# Designing a minibinder for a SUF Fe-S cluster assembly regulator

The target is a regulator of the SUF iron-sulfur cluster assembly system from an unclassified bacterium, possibly just one domain of it. The site spans its N-terminal segment and several helices and loops, and the 65-residue binder meets it with two helices joined by a loop.

Target sequence: MLRVTKLTDYGITMMTHLAGIQDGTQVTAPTISEEIGLPLPTVRKILKLLTRQGLLVSTRGVAGGYCLAREAEAISLLDMIAALEGPVAVTECATGEDCQCERELNCGLRENWSVVNSLLQRTLRGYNLAQMRGTLPASPLLDFSPQPRG

Starting binder: GDDEERRLGYLDYYKYYLKKIKLKIFLNLFEDLKKYAKERGNPDFDKEFIKEVILKIFFNFFFDD

Structure prediction before any mutation:
Amino acid sequence: MLRVTKLTDYGITMMTHLAGIQDGTQVTAPTISEEIGLPLPTVRKILKLLTRQGLLVSTRGVAGGYCLAREAEAISLLDMIAALEGPVAVTECATGEDCQCERELNCGLRENWSVVNSLLQRTLRGYNLAQMRGTLPASPLLDFSPQPRG
Amino acid sequence: GDDEERRLGYLDYYKYYLKKIKLKIFLNLFEDLKKYAKERGNPDFDKEFIKEVILKIFFNFFFDD
């Protein structure tokens, strides 16, 4: 079922933030927490989930931290929502399980929901992390300059 | 008590852009649904069904829980 919880919004925000950082630069959980304004326990929970789902890579050591597991262009909005919420569908019927909703009467309605889910997934797949990063304005304080946050 | 630095931080300005992205997705999907209904002539894919779809997506996209 499609769900975009607060946790998912935070995860997408964190991914977009990481996409704006220089390639190969690792960012620690405390730095992300400070820069985004999320509690450190929340940031750590999301980072672990995104790493487990293959969207981030963690590295140990003094220069260690987190970075994207692949190019921002290769990470879609659908990928991020699926990693944070699970399979994306508007109804249970479109998850590939037996159609048990309103099973008694209306197979035509099942077909309609399948179309809706296909259109939704196509739309979400059409937005990748690089495009989302490119649609953000310059920082309120810094218009066209990359600058460290602290 | 909540800190004042959260009012203008990165999270606040990104929430604005995430909302804009969600709205764009919502509008594009609505247009696709209307186009499909018009082109296919499917009687069960009518205004009432599209309204139900839009309400489901709207609540899942824009309401935090």

Every structure and binding outcome here is computed, with no measured affinity behind it. Each round mutates the best binder so far, called the reference, and is compared with it.

## Central contacts of the two helices

Is there any binding benefit from F49Q, where the second helix's phenylalanine rests on target Asn112, Trp113 and Val116? None: it is a predicted liability. Gln49 reaches only target Leu109, suggesting that a polar amide poorly replaces the ring's broad nonpolar surface.

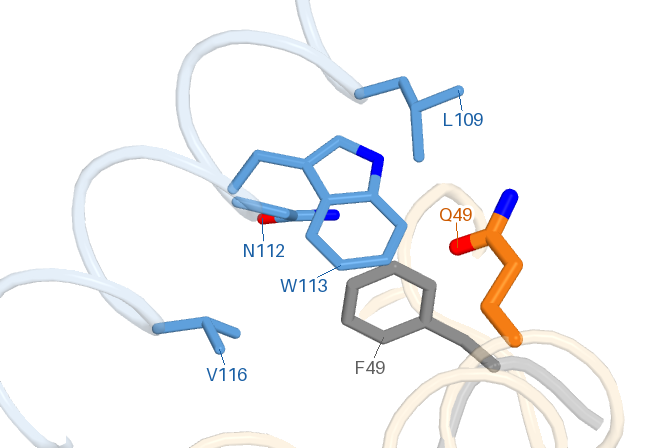
F49Q beside target Leu109, Asn112, Trp113 and Val116, with the old side chain gray, the new one orange and target residues blue. The close-ups each come from a single predicted structure, whose polar contacts are dashed; the text goes by what most predictions agree on, which may be fewer bonds.

The binder's Lys22, in the first helix, forms a salt bridge with target Asp9. Is K22R worth pursuing? No, it is predicted to bind worse. Arginine keeps the bridge and adds contact with target Val4, so the contacts do not explain the loss.

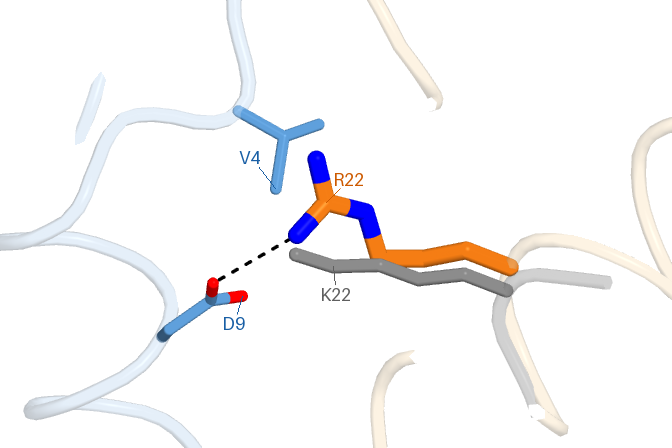
K22R with target Val4 and Asp9.

On the same helix, Asp32 touches target Leu119 and pairs with Arg122. Is it true that D32V would leave binding unaffected? Yes, essentially, in the model. Valine gives up the salt bridge but still meets Leu119, so the bridge seems dispensable. The reference stays.

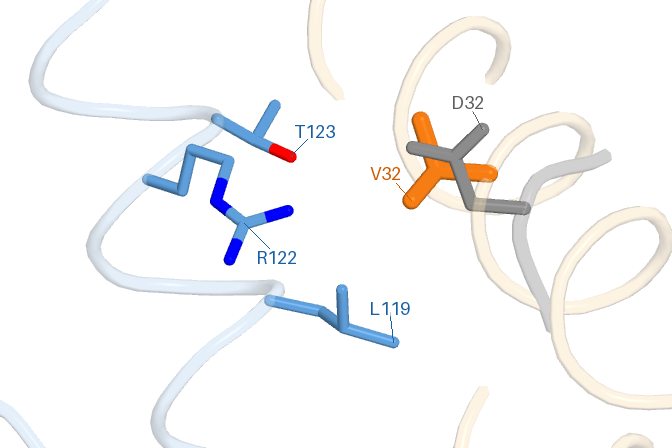
D32V with target Leu119, Arg122 and Thr123.

Does K22R+D32N, replacing the partners of target Asp9 and Arg122 together, disrupt association? Yes, predicted association weakens. Arg22 again meets Asp9 and Val4, while Asn32 trades its old contacts for a hydrogen bond to target Thr123. K22R is unfavorable alone and could account for this, leaving the asparagine's effect uncertain.

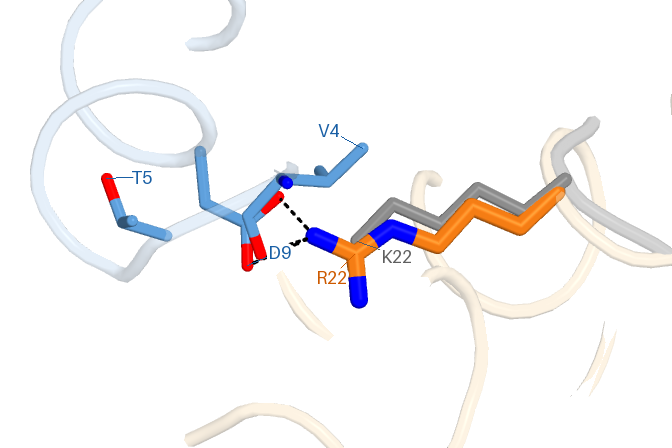
K22R, from the double mutant, with target Val4, Thr5 and Asp9.

## The first helix and the binder's C-terminal end

The binder's Tyr17 lies against target Leu136 and Pro137. Does Y17F increase binding, decrease it or leave it unchanged? Predicted binding is about unchanged, and the mutation is not kept. Phe17 sits among target Thr16, Met132, Thr135 and Leu136, suggesting that the ring serves well enough without its hydroxyl.

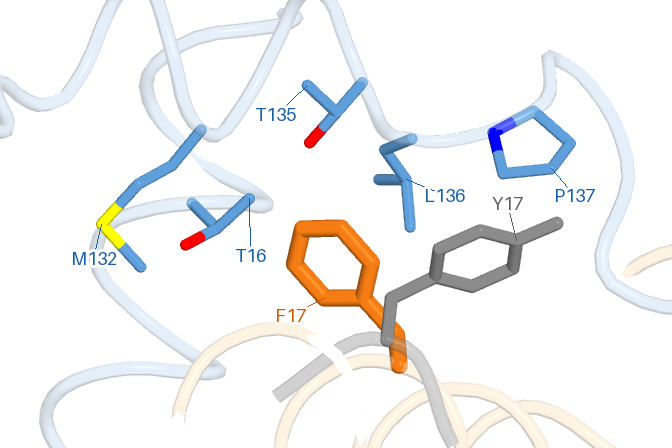
Y17F with target Thr16, Met132, Thr135, Leu136 and Pro137.

Phe61, at the end of the binder's second helix, covers target Leu2 and Val4. How does F61D affect recognition? Modelled recognition suffers. Asp61 finds no lasting partner and the binder shifts position, probably because a carboxylate is ill suited to this greasy patch.

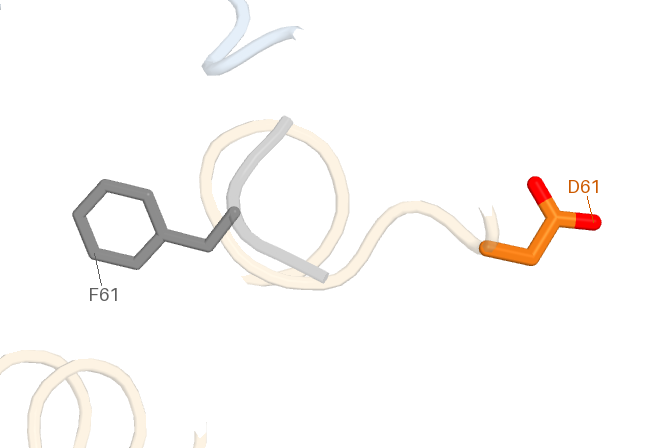
F61D, with the earlier binder overlaid on the variant's pose and no target residue near enough to draw.

Does binding gain from I25Y, at a first-helix position nestled against target Thr123, Leu124 and Tyr127? No, it is a large predicted liability. The binder can no longer be placed reliably. The likely reason is that tyrosine is too bulky for the space isoleucine fills.

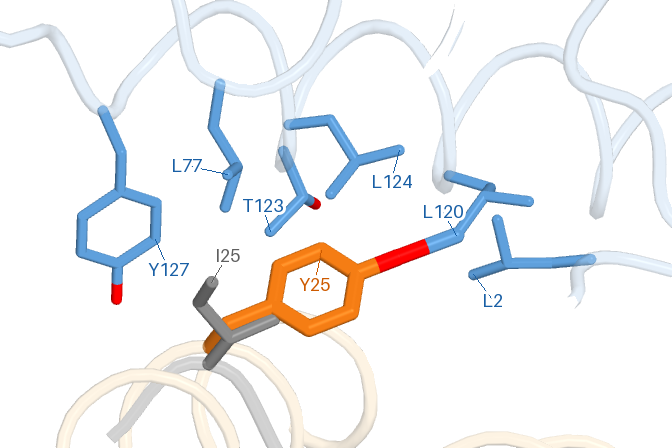
I25Y with target Leu2, Leu77, Leu120, Thr123, Leu124 and Tyr127.

Phe63, in the binder's tail, makes no persistent contact with the target. Is F63D worth pursuing? Not for binding, which is predicted to stay about the same. Asp63 only grazes target Val4, so this position seems to contribute little. The reference is unchanged.

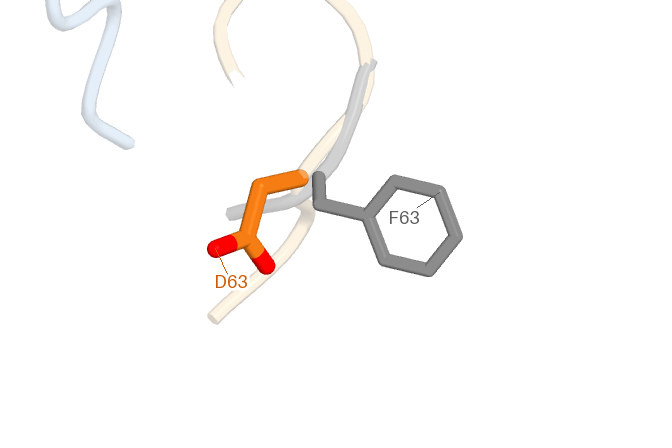
F63D, with no target residue near enough to draw.

The binder's Leu29 sits on target Leu119 and Leu120, and its Phe61 on Leu2 and Val4. Would L29N+F61I leave binding unaffected? No, predicted binding drops sharply, and no dependable arrangement emerges. A polar asparagine facing two leucines is a plausible cause, but neither mutation is tested alone.

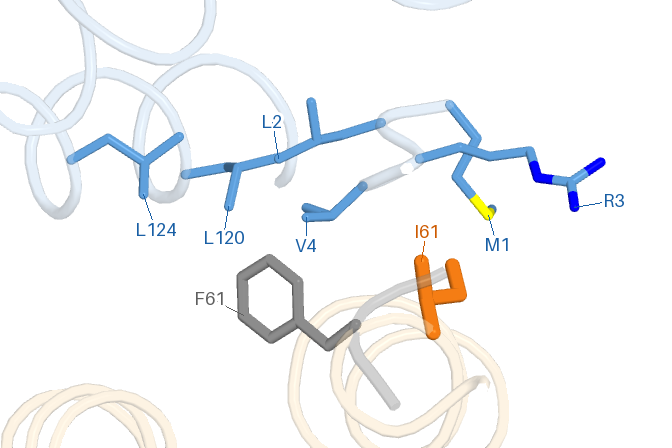
F61I, from the double mutant, with target Met1, Leu2, Arg3, Val4, Leu120 and Leu124.

## The helices and their connecting loop

The binder's Leu27 has no regular target partner, while its Asn60 touches target Leu2 and hydrogen-bonds to that residue's backbone. Does L27F+N60G disrupt association? No, association is predicted to improve, and this variant becomes the reference. Phe27 also stays off the target, whereas Gly60 forms a backbone-to-backbone hydrogen bond with target Val4. Removing the side chain may let the two chains approach, though the mutations' contributions cannot be separated.

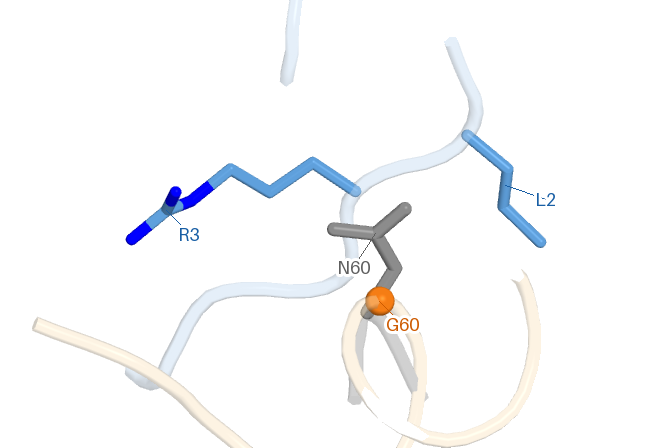
N60G, from the double mutant, with target Leu2 and Arg3.

How should L29D+F49Y be classed, given that the binder's Leu29 meets target Leu119 and Leu120, and its Phe49 meets Leu109, Asn112, Trp113 and Val116? Predicted binding is greatly decreased, with no trustworthy placement of the binder. Burying a charge against leucines is probably costly, although tyrosine's added hydroxyl may contribute.

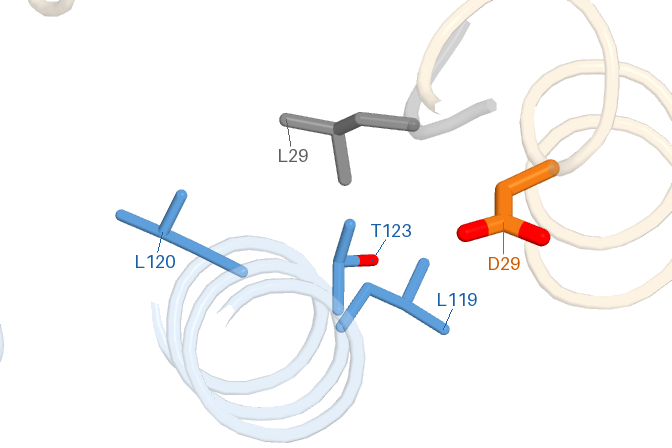
L29D with target Leu119, Leu120 and Thr123, the variant overlaid on the earlier design's pose.

In the binder's connecting loop, Asp44 hydrogen-bonds through its backbone to target Asn112. What does D44S do for recognition? Recognition improves in the model, and the mutation joins the reference. Ser44 keeps the backbone bond and adds a second hydrogen bond to Asn112, so a small, neutral hydroxyl appears to suit this amide partner.

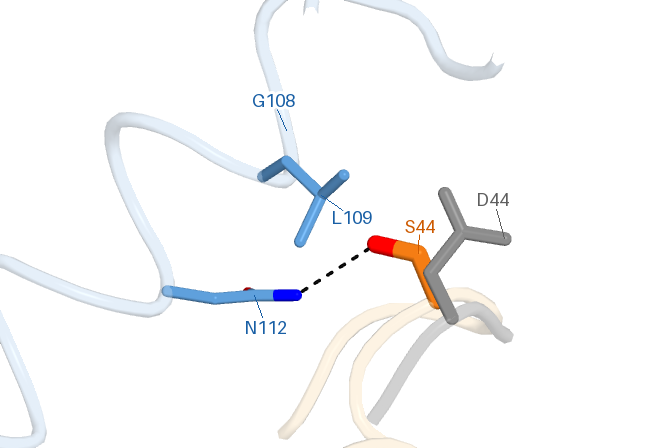
D44S with target Gly108, Leu109 and Asn112.

## Along the binder's helical face

The binder's Leu18 contacts target Asp9 and Ile12, and its Phe49 contacts Asn112, Trp113 and Val116. Is there any benefit from L18V+F49L? None, and the predicted penalty is large. The model cannot settle on a bound position. Both replacements are nonpolar but smaller, so they may leave gaps, and either or both could be responsible.

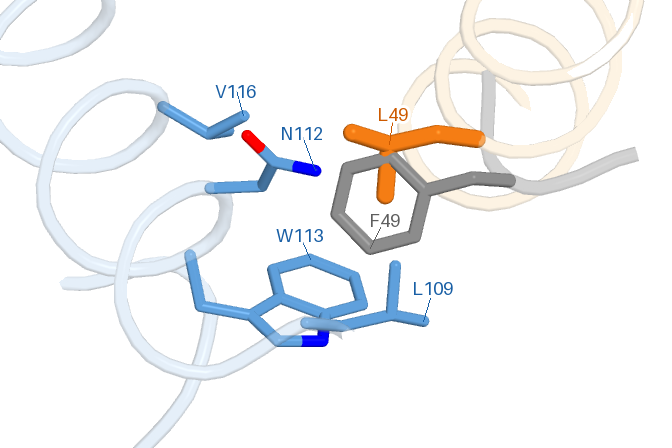
F49L, from the double mutant, with target Leu109, Asn112, Trp113 and Val116.

The binder's Tyr13 now lies on target Pro137 and Ser139, with its Phe49 still on the Trp113 patch. Is Y13V+F49S worth pursuing? No, it is expected to bind far worse. Val13 finds target Pro140 and Phe144, but Ser49 merely brushes Leu109, and the binder's Ser44 loses its added bond to target Asn112. Losing the ring at 49 would fit the F49Q result, though Y13V may share the blame.

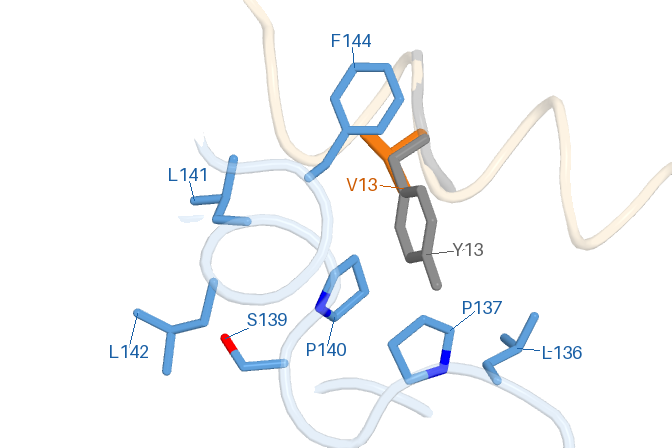
Y13V, from the double mutant, with target Leu136, Pro137, Ser139, Pro140, Leu141, Leu142 and Phe144.

Is it true that L18R, replacing the leucine against target Asp9 and Ile12, would leave binding unaffected? No, computed binding falls. Arg18 gains a salt bridge to Asp9 but leaves Ile12, suggesting that nonpolar packing is worth more here than another charge pair.

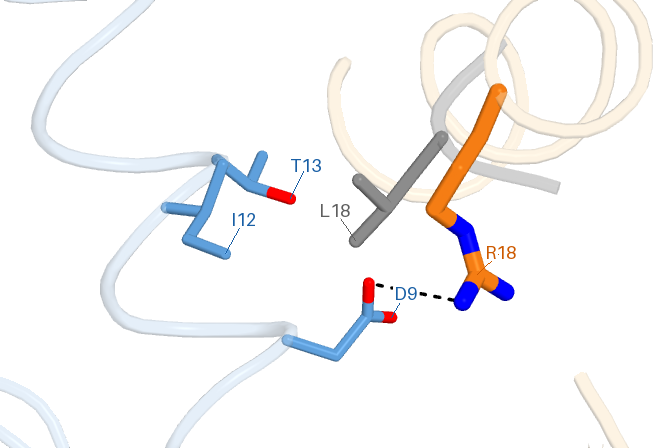
L18R with target Asp9, Ile12 and Thr13.

The binder's Phe61 now touches target Leu2, Val4 and Leu124. Does F61L disrupt association? No, predicted association is promoted, and the mutation is carried forward. Leu61 retains only Leu2, so the contacts offer no clear explanation. Taken with F61D, the result suggests that the position needs nonpolar character but not a ring.

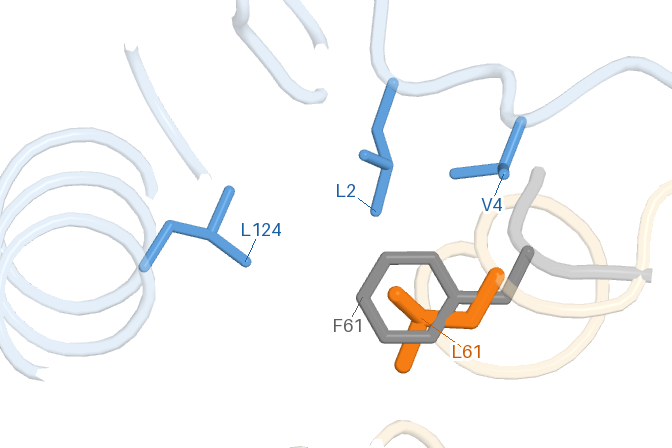
F61L with target Leu2, Val4 and Leu124.

The binder's Asn28 hydrogen-bonds to target Tyr127, and its Leu29 rests on Leu119 and Leu120. Is binding increased, decreased or unchanged by N28Y+L29M? It is essentially unchanged in the prediction, so the reference stands. Tyr28 loses the bond and only skims target Thr123, while Met29 keeps both leucines and adds Thr123. Methionine probably preserves the nonpolar fit, although opposing effects could be cancelling.

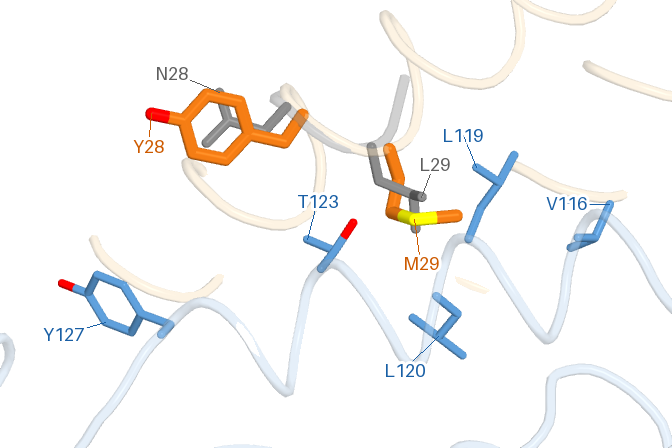
N28Y+L29M with target Val116, Leu119, Leu120, Thr123 and Tyr127.

## The whole interface

The best design carries L27F+D44S+N60G+F61L. It is predicted to bind far better than the starting binder, with a confidently modelled interface.

Final binder: GDDEERRLGYLDYYKYYLKKIKLKIFFNLFEDLKKYAKERGNPSFDKEFIKEVILKIFFGLFFDD

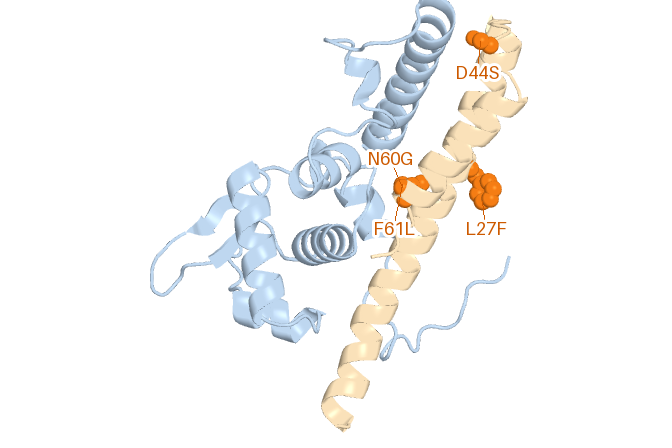
The final complex, with the target pale blue, the binder pale orange and side chains that differ from the start as orange spheres.

What does this target want from a binder? The predictions favor a well-fitted nonpolar core: binder Leu18 on target Ile12, Ile25 against Leu124 and Tyr127, leucine or perhaps methionine at 29 on Leu119 and Leu120, and Phe49 on Trp113 and Val116. At 61 they prefer leucine against target Leu2.

Around that core, they favor binder Lys22 opposite target Asp9, Ser44 bonded to Asn112, and Gly60 beside the backbone of Val4, though that glycine is tested only with Phe27. Binder positions 17, 32 and 63 tolerate the single mutations tried.

The predictions argue against tyrosine at 25, arginine at 18 or 22, and aspartate at 61. Polar residues at 29 also look risky, on evidence from double mutants, and every variant that replaces Phe49 is predicted to bind worse.